Reading substitutions in a minibinder against a glutaredoxin/thioredoxin-like protein

The starting design is a 90-residue minibinder that lays its strands and loops against a glutaredoxin/thioredoxin-like protein from the Parcubacteria group. All structures and binding outcomes here are computed predictions, not measurements.

Target sequence: MKKITLDVLTTPGCIHCDEFLDFWQLIAGEWPNVTMREISIITIEGQVLARKHQMFAAPSIIVNDEVFASGGFNTVKFVEKIRELSI

Starting binder: QNFEYATFFYDKVNDIIYVRADAVRIFGEGGGNLSSEEAKKFFEKLVKKIEEELGEPKIINAFFEVNDVIIYLLRFNAKTGEYKVYEAEQ

Structure prediction before any mutation:
């Protein structure tokens, strides 16, 4: 499977960030080709990432350095995207 | 106070208002040394103004910035009435 990067840009106290991260933990074992990083916007790296993508809503879900979703997200479409990129 | 110091955007899915605020434009040169207490006092006034304009409270996340660097994240939780202040890495 092709290697995939998954960067999740979060804010402190973000309930919907927790929802995505919990979902990812449930399925991560099926996708050993995906490297996930959780990056808070209040860190130096998080601010650089937010400015690069102009994304300040949380969670911002970034797959192979391309924004998949920001704020709201669809888990079915997310898995479809990961499957397509894994080929 | 007018809103030319800030950019607003709305997450419709999660019903959250985001604000990016320029601390120097709000507080002048003192914005570079803005304390968390000063940021919170201004944010409380901003939350009240937004609530008045919308006619209902909403969750609000505000980024206070100096030269495009976030120095504080402030959060208002409309369900609890709680304010939170987070200091960013410098």
């Amino acid at each position: 499977m092709k290697k995939i990067t998954l960067d999740v840009l979060t804010t402190p106290g973000c309930i919907h960030c927790d929802e995505f991260l919990d979902f990812w933990q449930l399925i991560a074992g099926e996708w050993p080709n995906v490297t996930m990083r959780e990056i808070s916007i209040i860190t130096i790296e998080g601010q650089v990432l937010a400015r690069k993508h102009q994304m300040f809503a949380a969670p911002s879900i970034i797959v192979n350095d391309e924004v998949f979703a920001s704020g709201g997200f669809n888990t079915v479409k997310f898995v479809e995207k990961i499957r397509e990129l894994s080929i | 106070q007018n809103f030319e110091y800030a950019t607003f955007f709305y997450d419709k899915v999660n019903d959250i208002i985001y604000v990016r605020a320029d601390a120097v434009r709000i507080f002048g040169e003192g914005g570079g040394n803005l304390s968390s207490e000063e940021a919170k006092k201004f944010f409380e006034k901003l939350v009240k103004k937004i609530e008045e304009e919308l006619g209902e409270p909403k969750i609000i996340n505000a980024f206070f910035e100096v030269n495009d660097v976030i120095i504080y994240l402030l959060r208002f939780n409309a369900k609890t009435g709680e304010y939170k202040v987070y200091e960013a890495e410098q």

The site consists mostly of target loops. Binder residues F9, Y18, R20, F63 and I70 gather around target F56, while binder L73 and Y86 meet target P12. At one edge, binder N14 hydrogen-bonds to target H16, in a helix, and to the backbone of target G71. At another, binder E89 runs alongside target I42, T43 and I44. Each mutant is built on, and compared with, the best design so far, called the reference. Substitutions always name binder residues.

The first mutant is L73F, on strand 4, where the leucine rests against target T11, P12 and I42. One would expect it to bind more tightly than the starting design. The phenylalanine keeps the same partners, and its broad ring probably covers this largely nonpolar patch more fully, although binder D11 and V13 ease away from target G71 and G72. L73F becomes the reference.

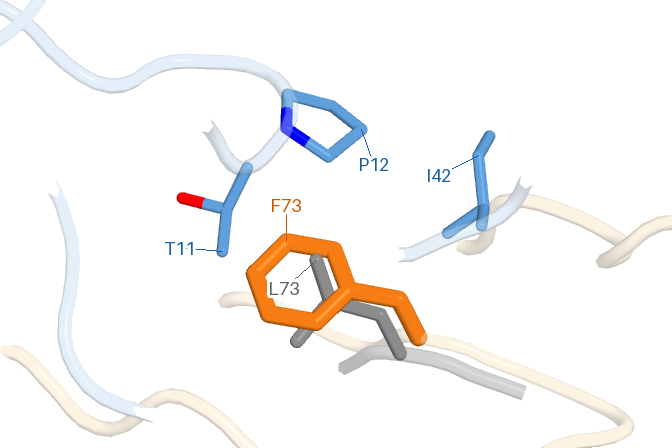
L73F beside target T11, P12 and I42, with the old side chain gray, the new one orange and target residues blue. These views use one predicted model apiece and draw its polar contacts as dashes; the discussion ignores those that don't recur across predictions.

In R75L+E89D, the strand 4 arginine being replaced hydrogen-bonds to the backbone of target G13, and the loop glutamate bonds to target I42, I44 and Q47. The pair is predicted to be strongly unfavorable for binding. L75 still touches G13 but cannot donate the hydrogen bond, and the shorter D89 no longer bonds to the I44 backbone. Either loss could be responsible.

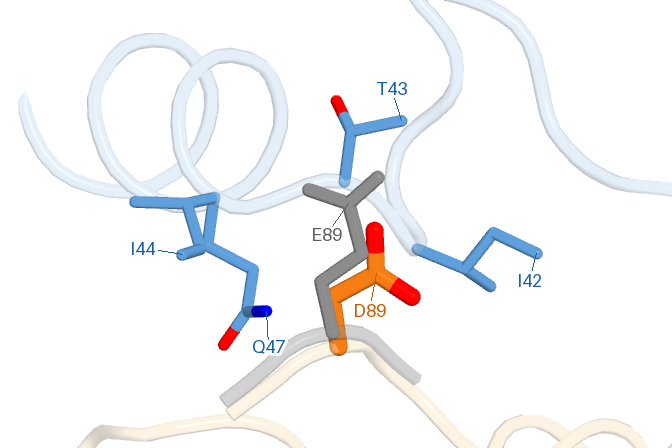
E89D with target I42, T43, I44 and Q47.

N14K+R20E changes the loop asparagine that bonds to target H16 and G71, along with the strand 2 arginine lying against target F56. All told, this mutant is expected to bind far more weakly. It finds no reliable placement on the target, so no new contacts can be read, and the two changes of charge cannot be judged separately.

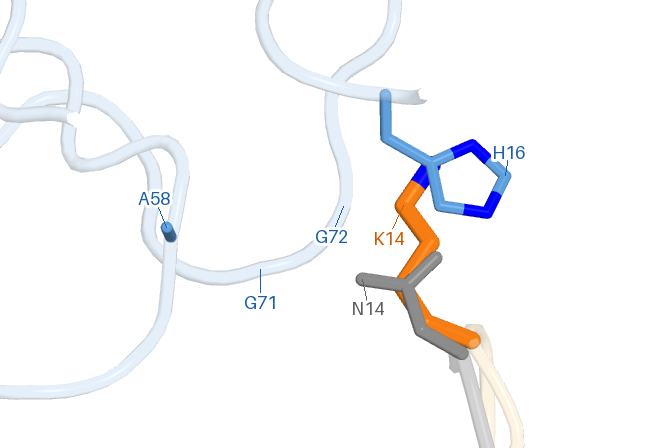
N14K with target H16, A58, G71 and G72.

R20F alone exchanges the arginine against target F56 for an aromatic ring. As a result, predicted affinity is lost. F20 still meets F56, and binder E65 gains a salt bridge to target R51, but binder I70 parts from F56 and binder E89 loses its bond to target Q47. The ring may fit less well among its neighbors than arginine does.

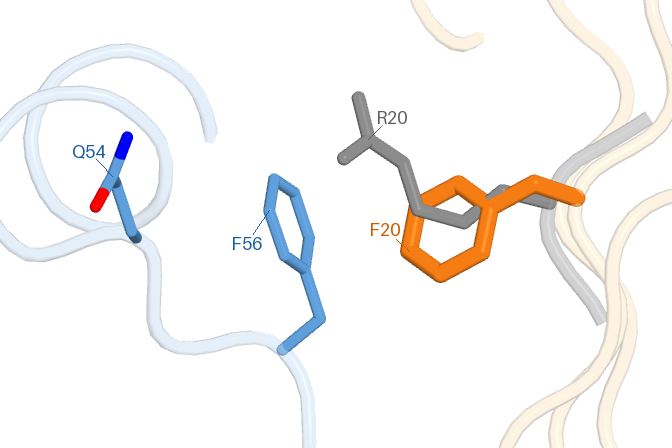
R20F beside target Q54 and F56.

R75L+Q90E replaces the arginine bonded to target G13 and the terminal glutamine, which only grazes target I44. Carrying both, the binder is predicted to bind much worse than the reference. No dependable complex emerges. R75L has now appeared in two poor mutants, which casts suspicion on it without isolating it.

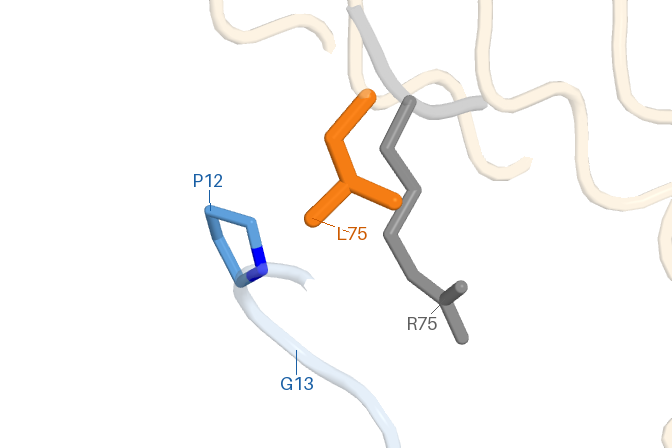
R75L near target P12 and G13.

V13I enlarges a loop valine that just brushes target G71 and G72. In this model, it appears to leave the binder no better or worse at binding. The isoleucine does settle against both glycines, but this added contact at the rim seems to be worth little. The reference keeps its valine.

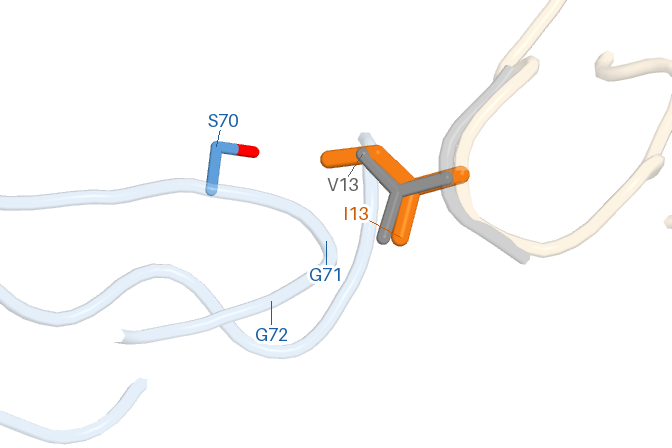
V13I beside target S70, G71 and G72.

R20K+E89S alters the arginine against target F56 and the glutamate that lies along target T43 and I44. One would expect this mutant to bind more weakly than the reference. K20 leaves F56 and sits near the like charge of target R51, while S89 retains only the backbone pairing with target I42. Repulsion and lost contact may both contribute.

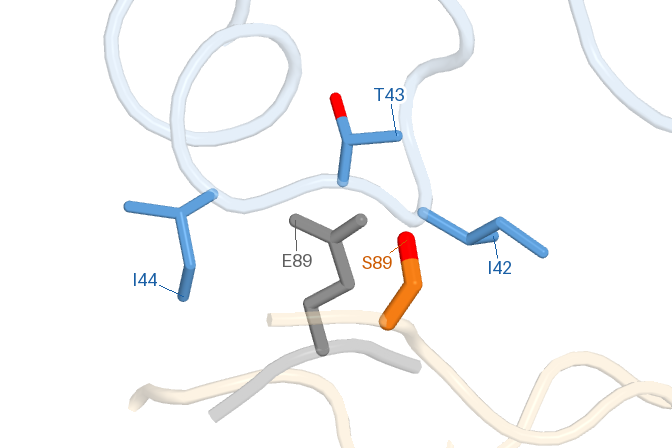
E89S with target I42, T43 and I44.

Y86R+E87T changes neighbors on strand 5, where the tyrosine leans on target P12 and the glutamate skims target I42. The combination is computed to be highly unfavorable for binding. The binder has no well-defined position on the target. Aromatic rings stack well on proline, so losing the tyrosine is a plausible cause, though E87T may share the blame.

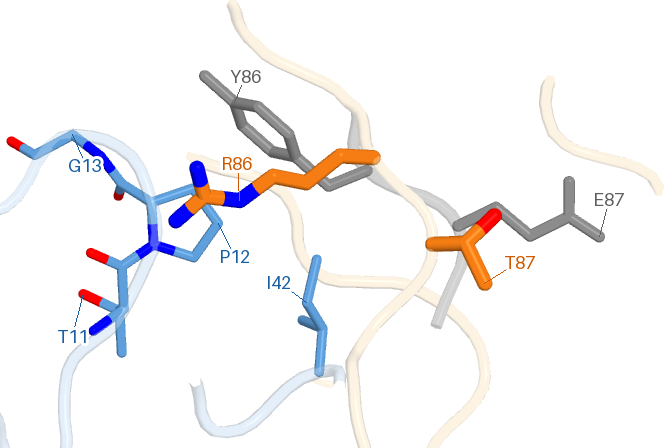
Y86R+E87T, laid onto the earlier design's pose, with target T11, P12, G13 and I42.

N61L+F63Y falls on strand 3. The asparagine lightly touches target T11, and the phenylalanine nestles among target T11, I41 and F56. All told, the mutant is predicted to bind more weakly. Y63 gains a hydrogen bond to the F56 backbone, but neither new residue holds T11, and binder I70 slips off F56. The new bond apparently does not make up for the looser packing.

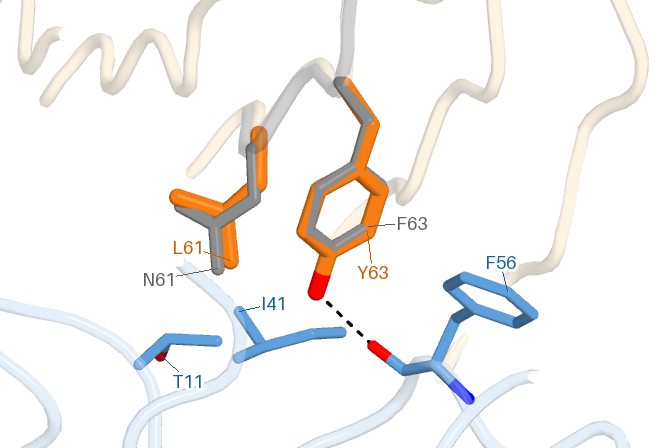
N61L+F63Y with target T11, I41 and F56.

N14Y+I70P replaces the asparagine bonded to target H16 and G71, and the strand 4 isoleucine that contacts target I41, Q47 and F56. With these substitutions, much of the predicted affinity is lost. Y14 spreads over target H16, G71, G72 and F73 without the old hydrogen bonds. P70 touches only Q47 and no longer bonds to it. Proline lacks a backbone NH and suits strands poorly, but either change could be costly.

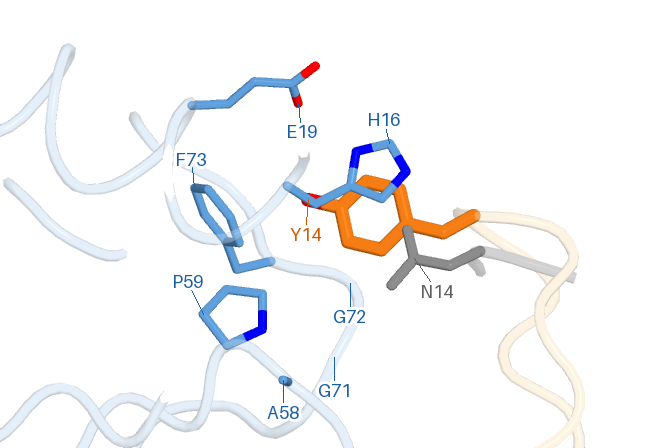
N14Y with target H16, G71, G72 and F73 among the surrounding residues.

R75Y changes only the arginine that bonds to the backbone of target G13. Carrying it, the binder is expected to bind far worse than the reference. The model cannot place this mutant with confidence. Here position 75 alone is responsible, and the likely explanation is that arginine's long, flexible hydrogen-bond donor reaches the target backbone in a way that neither tyrosine nor leucine can.

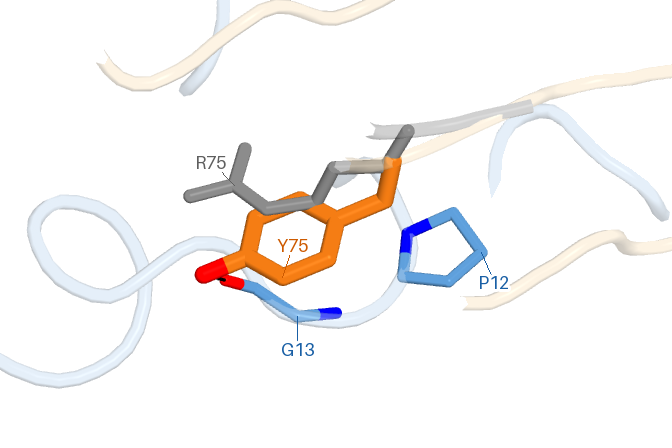
R75Y near target P12 and G13.

F9V+R20K shrinks the strand 1 phenylalanine covering target F56 and A57, and swaps the arginine beside F56. In this model, the pair appears to leave the binder worse at binding. V9 loses A57, while K20 keeps F56 and bonds to the backbone of target M55. Binder D11 gains a bond to target G72, but those to target G71, R51 and Q47 disappear, suggesting that the binder shifts when this cluster is trimmed.

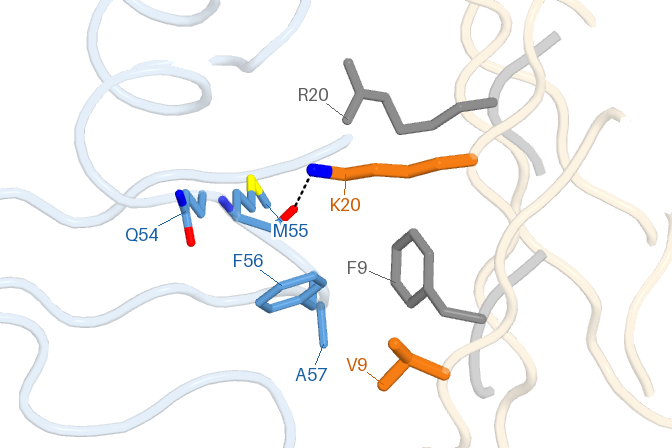
F9V+R20K with target Q54, M55, F56 and A57.

V24E puts a charge on helix 1, at a valine with no lasting target contact. One would expect this mutant to bind about as tightly as the reference. The glutamate also stays clear of the target, which probably explains the indifference. It is not carried forward.

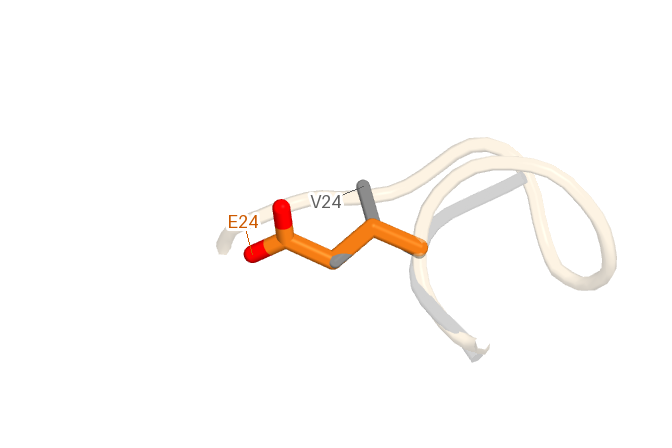
V24E, with no target residue close enough to be drawn.

V13Q offers a polar side chain in place of the valine at the fringe of target G71 and G72. It is predicted to be neutral for binding. Q13 hydrogen-bonds to the G72 backbone, but an exposed bond may do little more than replace one to water. As with isoleucine, extra contact here changes little, and V13 stays.

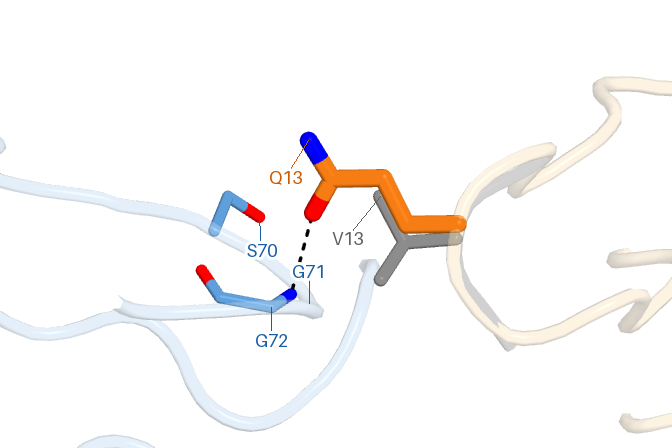
V13Q beside target S70, G71 and G72.

E89L removes the carboxylate that bonds to the backbone of target I44, from a residue that also touches target T43 and Q47. All told, the mutant is expected to bind much more weakly. Of these contacts none survives, leaving only the backbone pairing with target I42. Together with the aspartate and serine mutants, this suggests that the position needs both the reach and the polar tip of glutamate.

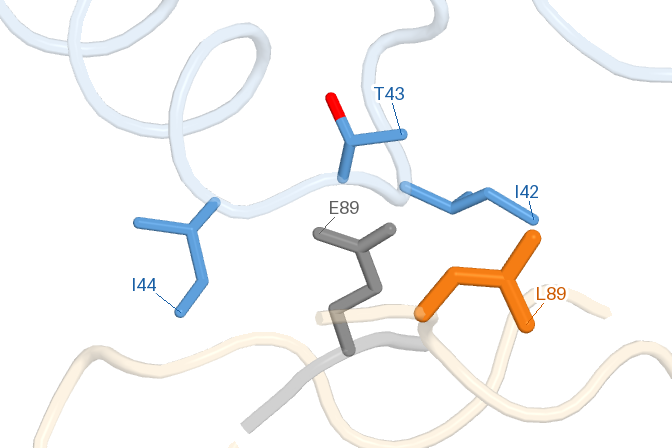
E89L with target I42, T43 and I44.

N14I+R75I puts isoleucine in place of the asparagine bonded to target H16 and G71 and the arginine bonded to target G13. As a result, predicted affinity drops sharply. I14 merely rests on H16, I75 scarcely reaches target P12, and binder D68 and I70 lose their backbone bonds to target R51 and Q47. Contacts gained elsewhere seem a poor exchange for the missing polar anchors.

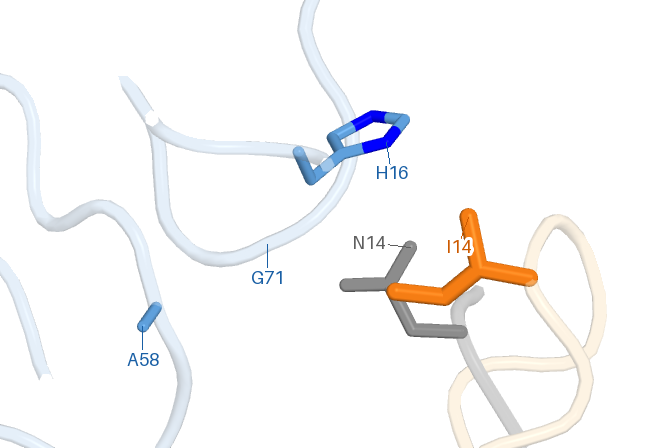
N14I with target H16, A58 and G71.

E51K+Y86W reverses a charge on binder helix 3, where the glutamate has no persistent target contact, and enlarges the tyrosine on target P12. Carrying both, the binder is predicted to bind better than the reference. K51 remains out of contact, W86 lies on P12, and binder R75 adds a hydrogen bond to the P12 backbone. The broader ring is the more direct explanation, but a contribution from the charge cannot be excluded. Both substitutions join L73F in the new reference.

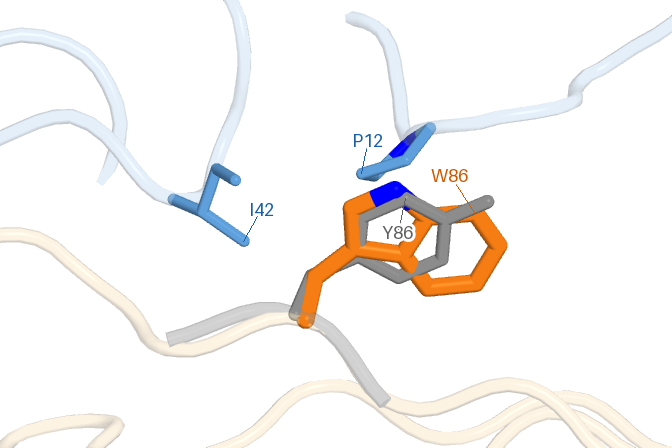
Y86W beside target P12 and I42.

R20E+W86Y changes the arginine against target F56 and returns the tryptophan on target P12 to tyrosine. In this model, it appears to leave the binder worse at binding. E20 keeps F56 and forms a salt bridge with target R51, yet binder I70 loses F56 and binder R75 loses its bond to P12. That bond comes and goes with the tryptophan, hinting at a link, although R20E prevents a clean test. The reference stands.

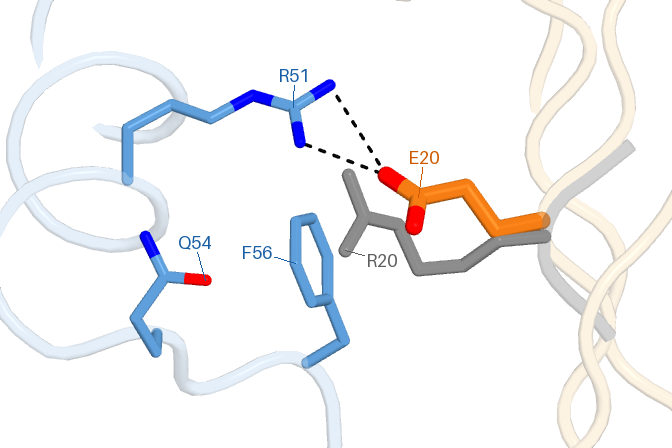
R20E with target R51, Q54 and F56.

The best design overall is E51K+L73F+Y86W, which has a confidently modelled interface and is predicted to bind better than the starting design.

Final binder: QNFEYATFFYDKVNDIIYVRADAVRIFGEGGGNLSSEEAKKFFEKLVKKIKEELGEPKIINAFFEVNDVIIYFLRFNAKTGEYKVWEAEQ

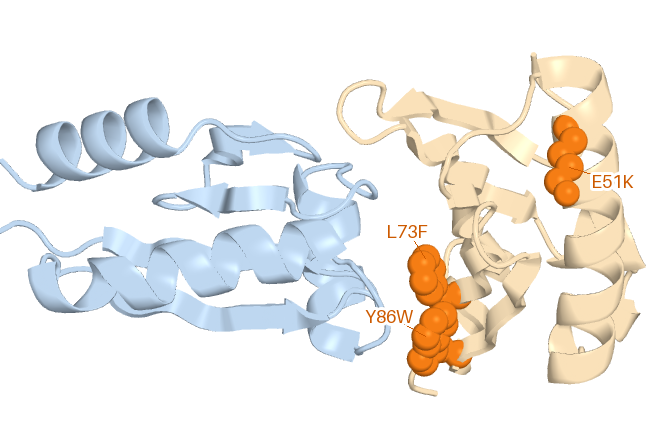
The whole final complex, with the target pale blue, the binder pale orange and the side chains that differ from the start as orange spheres.

For this target, the predictions favor broad aromatic side chains around its P12: phenylalanine at binder position 73 and, less certainly, tryptophan at 86. Around target F56, they favor keeping the binder's cluster of F9, Y18, R20, F63 and I70. Every mutant that alters it fares worse, though only R20F is tested alone and Y18 is never varied.

They also favor polar side chains that reach the target's backbone. The clearest cases are binder R75, at target P12 and G13, and binder E89, at target I44. Binder N14, bridging target H16 and G71, looks worth keeping too, although it is only ever changed alongside another residue. Binder positions 13 and 24 tolerate the substitutions tried but gain nothing from them. The moves to avoid are replacing the polar anchors with hydrophobic or shorter residues, putting proline in strand 4, and accepting looser packing around target F56 in return for a new hydrogen bond or salt bridge.